Tuning a nanobody against a heme utilization protein

The starting design is a 117-residue nanobody that lies across the strands of a heme utilization protein, using all three CDR loops and part of its framework.

Target: MEATMIRQAAVVLAAVGSVMAAGMAQAASFDGNWSVLLTTSKGNCDKAYRFPVLVSGGRISYAGQSGATAQGGVNPSGQVSARFARGGDTLAASGRVKGDFGMGTWQSPTRECAGSWTAEKR

Starting nanobody: QVQLQESGGGLVQAGGSLRLSCKASGISVSKLIMTWYRQAPGKERELVALILPGDYIFTVDSVKGRFTISRDNVQNTVYLEMNNLKPEDTAVYYCNAFDASTRDLYWGQGTQVTVSS

Folding the sequences together gives this model.
């Protein structure tokens, strides 16, 4: 088992270049600037809030000016899992992108709000 | 197999009304986020309105007060009632469905709306 793990790690280093390149190529199909619209269906958060994100190598980062941070990504099949944070507030989002469009749900336990999101690639 | 079929588009004079339908098969609209998008020639596809499970509705400001989204769970159909149409509403209108539990996303083929001045 450890010898297989070591050979897979060495093969993964050489194939990590190949797999990472292939994975980055598939995740790169979603790379770019996205405009995200959150809509609030539960709680007293803003009814609608639009902000930019950057997808690079399948990783999501916040691209707006509010000082929020983002973690998460888009896998090769377009599944989205992300968390955003600013101060003590957090937001979790999940969903799907296909081509230049995405949709999903979000929730914030710290703000006691939830809703949906849409995204369009710019 | 899930399918969405839009209908109800056509040619109408400015100030007129149309009602678009999005009939679903293979999936129940009652548990989905249902959305209307539109795409004018040479423009990017844009959100128009959405309806969530539990009937929360969001409509973009450019059509607020003129367009109304609704859902009929018995007919398994989502509607977009369009009133006081303007030439800038001319576009192909697309129905979209999202199932939050499976993360499946479905598109219809679109229906043309043309508003003449």
């Amino acid at each position: 088992m450890e010898a297989t793990m070591i050979r897979q790690a060495a093969v993964v280093l050489a194939a990590v270049g190949s797999v990472m390149a292939a994975g980055m190529a598939q995740a790169a199909s979603f790379d770019g600037n996205w405009s995200v619209l959150l809509t609030t269906s539960k709680g007293n958060c803003d009814k609608a809030y639009r902000f930019p994100v950057l997808v690079s190598g399948g990783r999501i980062s916040y691209a707006g000016q509010s000082g929020a941070t983002a973690q998460g990504g888009v896998n090769p099949s377009g599944q989205v899992s992300a968390r955003f944070a600013r101060g003590g507030d957090t937001l979790a989002a999940s969903g799907r992108v296909k081509g230049d469009f995405g949709m999903g749900t979000w929730q914030s336990p710290t703000r006691e709000c939830a809703g949906s999101w849409t995204a369009e690639k710019r | 197999q899930v399918q969405l079929q839009e209908s109800g588009g056509g040619l109408v004079q400015a100030g007129g009304s149309l009602r678009l339908s999005c009939k679903a098969s293979g999936i129940s609209v009652s548990k989905l986020i249902m959305t209307w998008y539109r795409q004018a020639p040479g423009k990017e596809r844009e959100l128009v309105a959405l309806i969530l499970p539990g009937d929360y509705i969001f409509t973009v400001d450019s059509v607020k007060g003129r367009f109304t989204i609704s859902r009929d769970n018995v007919q398994n159909t989502v509607y977009l009632e369009m009133n006081n149409l303007k030439p800038e509403d001319t576009a192909v209108y697309y129905c979209n469905a999202f199932d939050a539990s499976t993360r499946d996303l479905y598109w219809g083929q679109g229906t043309q709306v043309t508003v003449s001045s």

Numbering is sequential along each chain, rather than following an antibody scheme. The binder's CDR1 touches target Met103, CDR2 covers the region around target Thr39 and Ser116, and CDR3 runs along target Gly95 to Lys98. Framework residues Tyr37, Arg45 and Trp107 surround target Phe101.

Every structure here is predicted, and every binding verdict is computed from those models, not measured. Each step makes substitutions in the parent sequence, the best nanobody so far.

1. Q: CDR3's Arg103 rests on target Gly95, with a backbone hydrogen bond to target Arg96. Does p.Arg103Gln reduce affinity? A: No, predicted affinity increases, and Gln103 is carried forward. Both contacts persist, and binder Tyr37 gains a hydrogen bond to target Glu120. Removing a positive charge near Arg96 may help.

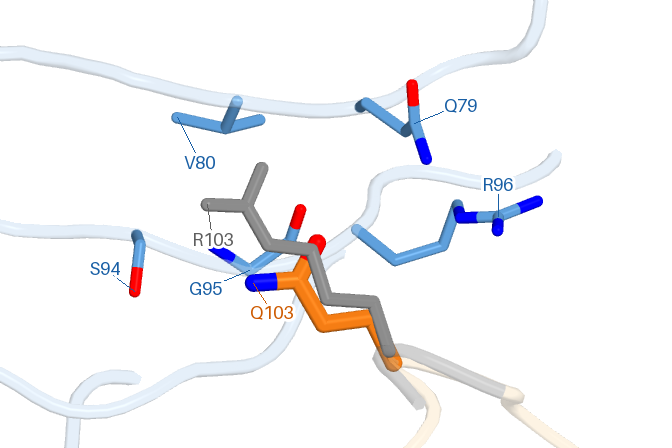
p.Arg103Gln near target Ser94, Gly95 and Arg96, with the old side chain gray, the new one orange and target residues blue. Dashes in these pictures mark polar contacts in a single prediction; the text goes by what most predictions agree on, which may be fewer bonds.

2. Q: CDR2's Tyr56 touches target Thr40 and Ser41 and hydrogen-bonds to Thr40's backbone. Does binding get worse or better with p.Tyr56Phe? A: Worse, the model predicts, so the parent stays. The ring meets target Thr39, Thr40 and Lys47 without that bond. A wholly nonpolar side chain may suit this polar patch poorly.

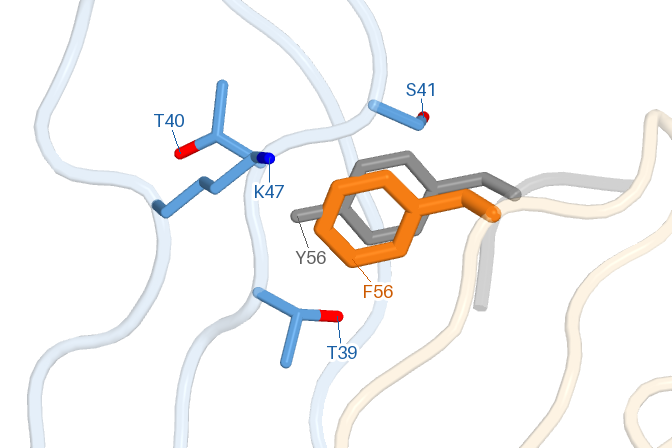
p.Tyr56Phe with target Thr39, Thr40, Ser41 and Lys47.

3. Q: Binder Leu52 lies against target Ser116, Tyr56 against Thr40 and Ser41, and Gln103 against Gly95, while Ala100 grazes Thr105. Is p.Leu52Gly/p.Tyr56Gly/p.Ala100Val/p.Gln103Asn an improvement? A: No, a large predicted regression. Val100 meets target Thr105 and Asn103 bonds to Gly95's backbone, but both glycines nearly lose touch. Stripping CDR2 is a plausible cause, though not an isolated one.

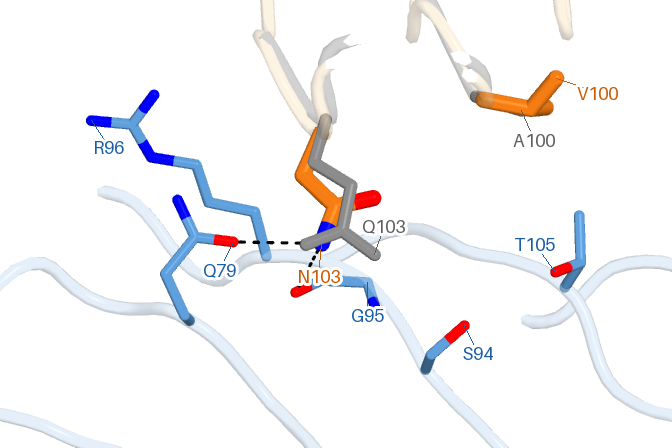
p.Gln103Asn and p.Ala100Val near target Gly95, Arg96 and Thr105.

4. Q: Binder Phe58 covers target Leu37, Thr39 and Ala48, and Leu105 contacts Arg96, Lys98 and Gly102. Binder Leu50 brushes target Thr39 and Thr118, and Asp104 brushes Arg96. Would p.Leu50Ile/p.Phe58Gly/p.Asp104Gly/p.Leu105Glu be preferred over the parent sequence? A: No, the parent is predicted to bind far better. The variant has no reliable placement, perhaps because two hydrophobic contacts disappear together.

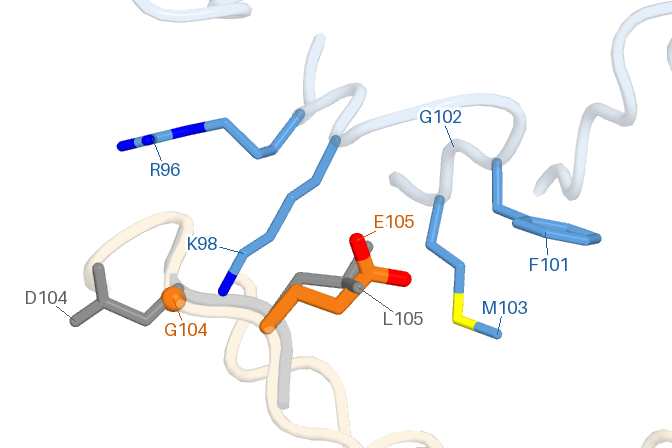
p.Leu105Glu and p.Asp104Gly laid onto the parent's pose, near target Arg96, Lys98 and Phe101.

5. Q: Binder Leu52 leans on target Ser116. Does p.Leu52Glu reduce affinity? A: No, modelled affinity rises, and Glu52 joins the parent sequence. It hydrogen-bonds to target Ser41 and to Ser116's side chain and backbone, while binder Gln103 gains a bond to target Ser94. These serines probably favor a polar neighbor over leucine.

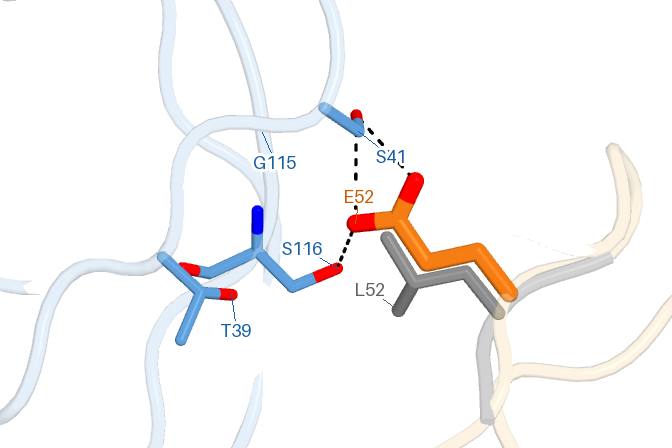
p.Leu52Glu with target Ser41, Gly115 and Ser116.

6. Q: CDR3's Leu105 now touches target Arg96 and Met103. Is binding worse or better with p.Leu105Phe? A: Most likely neither, by prediction, so the parent stays. The ring spreads across target Arg96 to Lys98 and Phe101 to Met103, but binder Tyr37 loses target Glu120. Gains and losses may cancel.

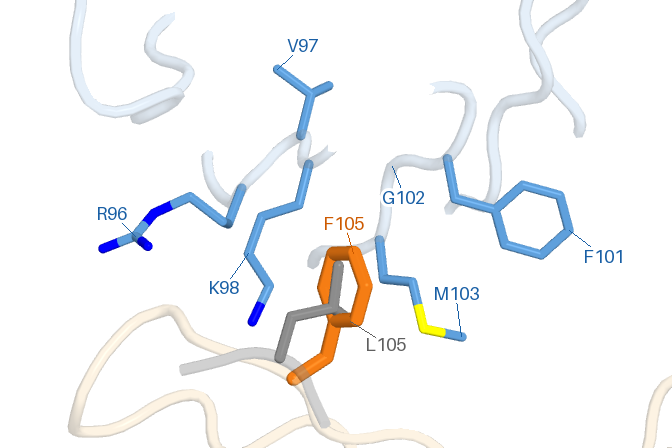
p.Leu105Phe against target Arg96, Lys98, Phe101 and Met103.

7. Q: Binder Thr35 and Leu105 both contact target Met103, while Leu50 skims Thr39 and Thr118, and Asp104 skims Arg96. Does p.Thr35Gly/p.Leu50Ser/p.Asp104Tyr/p.Leu105Val improve binding? A: No, the computed regression is large. Tyr104 meets target Arg96 and Val105 meets Phe101 and Met103, but Gly35 and Ser50 hold no lasting contact. Smaller side chains may leave the interface underfilled.

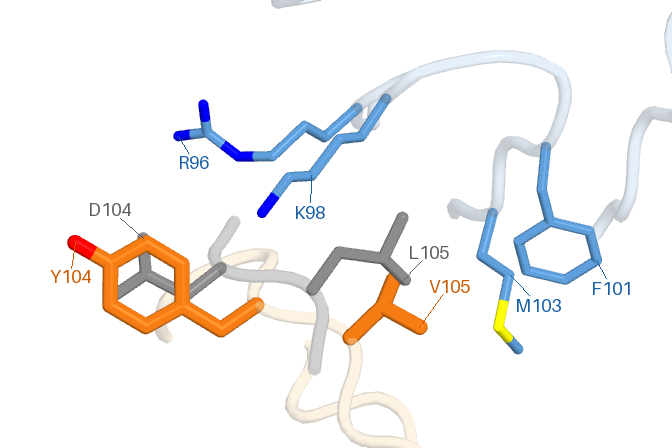
p.Leu105Val and p.Asp104Tyr near target Arg96, Phe101 and Met103.

8. Q: Binder Phe98 covers target Gly95, Met103 and Gly104, and Thr35 also touches Met103. Binder Leu50 grazes target Thr39, and Glu52 bonds to Ser41 and Ser116. Would p.Thr35Ile/p.Leu50Tyr/p.Glu52Asp/p.Phe98Tyr be preferred? A: No, the parent should bind far better, according to the model. Asp52 loses the serine bonds, yet Ile35 and Tyr98 keep their partners and Tyr50 bonds to target Thr39. The contacts do not clearly explain so large a drop.

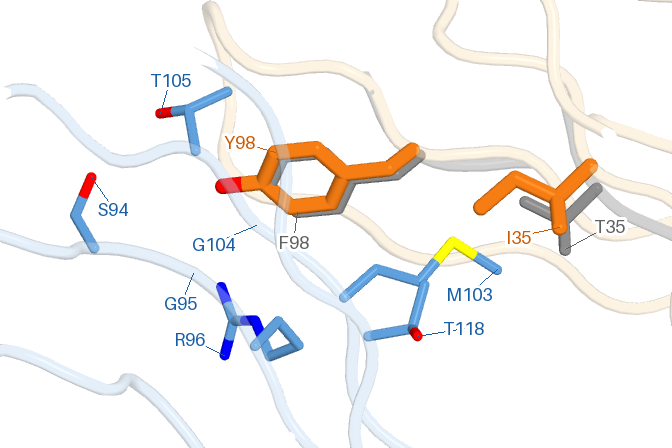
p.Phe98Tyr and p.Thr35Ile near target Gly95, Met103 and Gly104.

9. Q: With binder Thr35 and Phe98 still on target Met103, Leu50 near Thr39 and Glu52 bonded to the serines, does p.Thr35Ser/p.Leu50Phe/p.Glu52His/p.Phe98Trp reduce affinity? A: Yes, predicted affinity falls sharply, and no convincing complex emerges. The larger rings may crowd the interface, but no single substitution can be blamed.

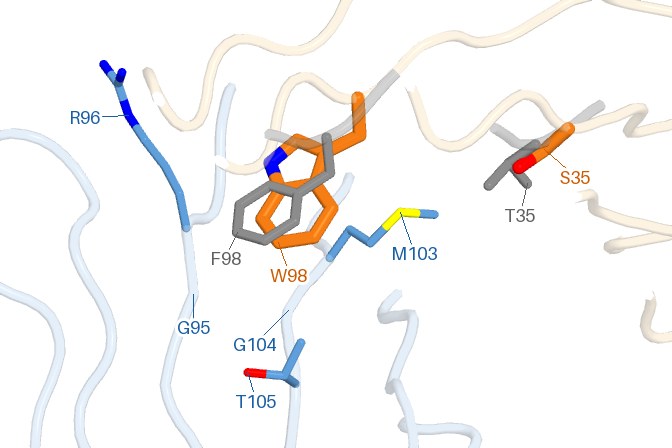
p.Phe98Trp and p.Thr35Ser near target Gly95, Met103 and Gly104.

10. Q: Binder Val29 and Ile57 make no lasting contact, Tyr56 holds target Thr40 and Ser41, and Leu105 touches Arg96 and Met103. Is binding worse or better with p.Val29Phe/p.Tyr56Ser/p.Ile57Thr/p.Leu105Phe? A: Better, the model expects, and all four are carried forward. Phe29 stays clear, Ser56 touches target Ser41, Thr57's backbone bonds to Lys47, and Phe105 spreads out again. Since p.Leu105Phe alone was neutral, the gain probably needs the combination or comes from the others.

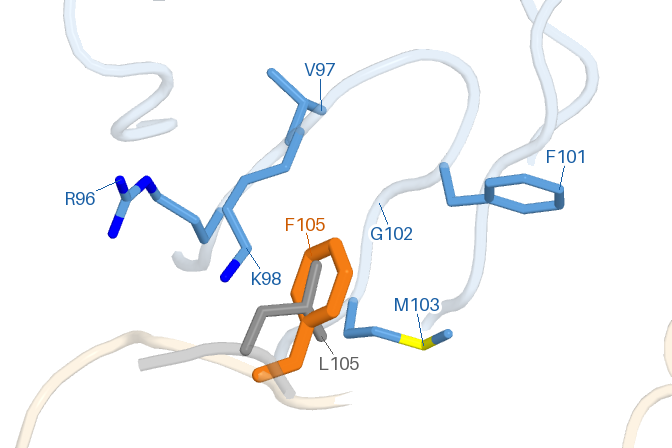
p.Leu105Phe with target Arg96 to Lys98 and Phe101 to Met103.

11. Q: CDR1's Thr35 now only brushes target Met103. Does p.Thr35Glu represent an improvement? A: No, a severe predicted regression, with no dependable pose. Burying a longer, charged side chain beside methionine is probably costly.

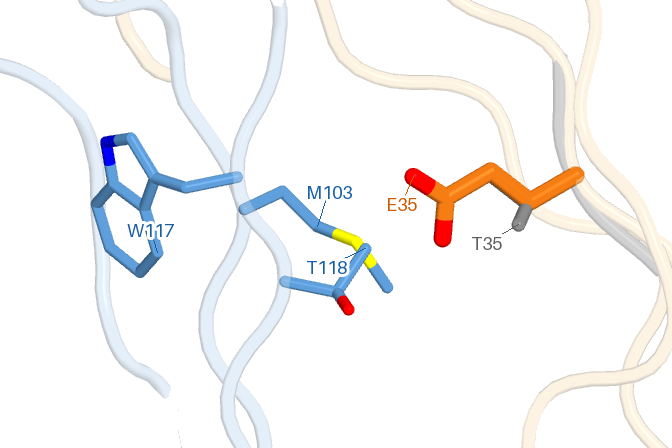
p.Thr35Glu laid onto the parent's pose, near target Met103, Trp117 and Thr118.

12. Q: Binder Glu52 bonds to target Ser41 and Ser116, Ser56 touches Ser41, Ala100 is free, and Phe105 spans the patch around Phe101. Would p.Glu52Leu/p.Ser56Phe/p.Ala100Val/p.Phe105Leu be preferred? A: No, the parent's predicted binding is better. Phe56 meets target Thr40 and Ser41 and Val100 grazes Thr105, but Leu52 loses the serine bonds and Leu105 covers less. Nonpolar side chains in CDR2 may contribute, as steps 2 and 5 suggest.

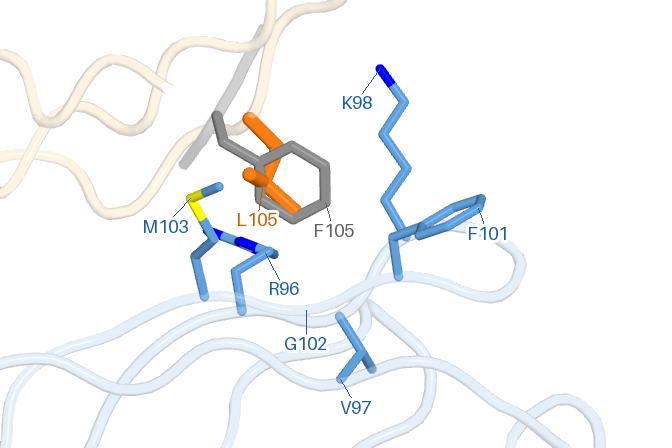
p.Phe105Leu near target Arg96, Lys98 and Phe101.

13. Q: Binder Glu52 reaches target Ser41, Gly115 and Ser116. Does p.Glu52Asp reduce affinity? A: No, computed affinity holds steady, and the parent stays. Asp52 bonds only to Ser41, while binder Ile33 picks up target Ser116, possibly compensating.

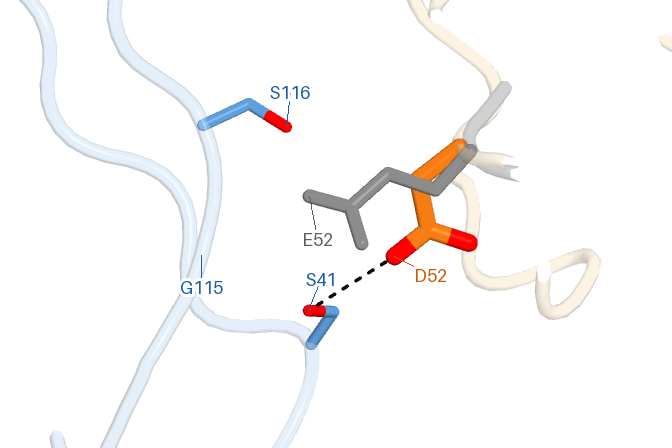
p.Glu52Asp with target Ser41, Gly115 and Ser116.

14. Q: CDR3's Phe98 lies over target Gly95, Met103 and Gly104. Is binding worse or better with p.Phe98Gly? A: Worse, in the prediction. Gly98 hardly reaches Met103, and new contacts from binder Leu47 to target Leu37 and Thr118 do not make up for it. The target's glycines probably leave a flat space that the ring fills.

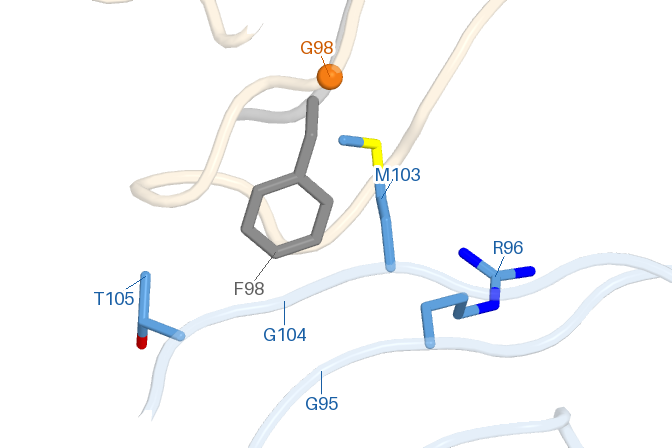
p.Phe98Gly near target Gly95, Met103 and Gly104.

15. Q: Binder Glu52 still bonds to target Ser41 and Ser116. Is p.Glu52Ser an improvement? A: No, predicted binding is neither better nor worse, so Glu52 remains. Ser52 just grazes Ser41, and binder Ile33 again meets target Ser116. In this parent, neither the charge nor its bonds appear essential.

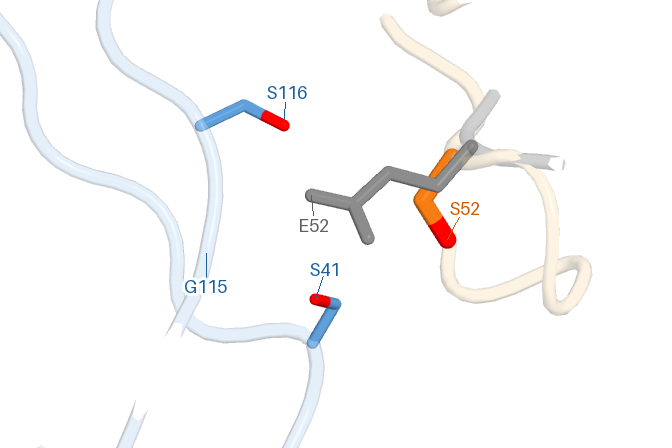
p.Glu52Ser with target Ser41, Gly115 and Ser116.

16. Q: CDR2's Leu50 now rests on target Ser116. Would p.Leu50Ile be preferred over the parent sequence? A: No, neither is predicted to bind better. Ile50 lightly touches target Thr39, Ser116 and Thr118, and binder Ile33 gains Ser116. A similarly sized hydrophobic residue seems to serve equally well.

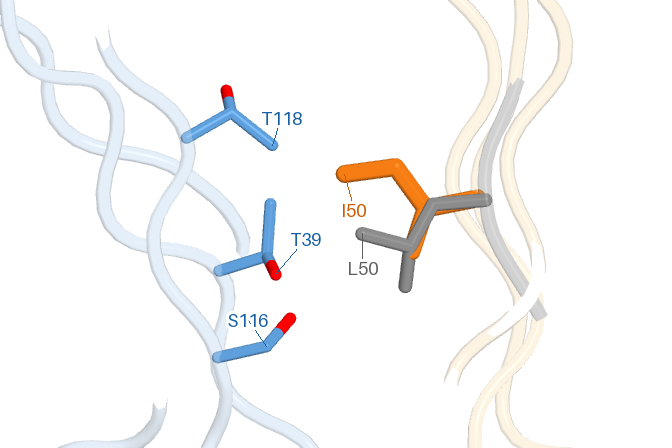
p.Leu50Ile near target Thr39, Ser116 and Thr118.

The best design is that of step 10, carrying p.Val29Phe/p.Leu52Glu/p.Tyr56Ser/p.Ile57Thr/p.Arg103Gln/p.Leu105Phe. It is predicted to bind far better than the start, with a confidently modelled interface.

Final nanobody: QVQLQESGGGLVQAGGSLRLSCKASGISFSKLIMTWYRQAPGKERELVALIEPGDSTFTVDSVKGRFTISRDNVQNTVYLEMNNLKPEDTAVYYCNAFDASTQDFYWGQGTQVTVSS

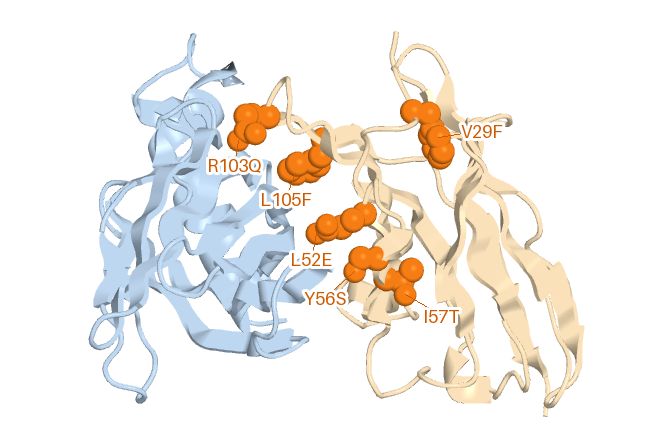
The final complex, with the target pale blue, the binder pale orange and side chains that differ from the start as orange spheres.

What does this target want? The predictions favor hydrophobic cover for the target's Phe101, Met103 and nearby glycines, supplied by binder Tyr37, Phe98, Trp107 and either Phe or Leu at 105. Binder Phe58 covers target Leu37, Thr39 and Ala48, though it was never changed alone. Beside target Arg96, they favor Gln over Arg at binder position 103, and binder Asp104 forms salt bridges with target Arg96 and Lys98.

Near target Ser41 and Ser116, the predictions favor polar residues: Glu, Asp or Ser at binder position 52, and Ser or Tyr at 56. Leu and Ile both suit binder position 50. They disfavor Glu at binder position 35, Phe at 56, removing the ring at 98, and the tested combinations that shrink or enlarge several interface side chains at once.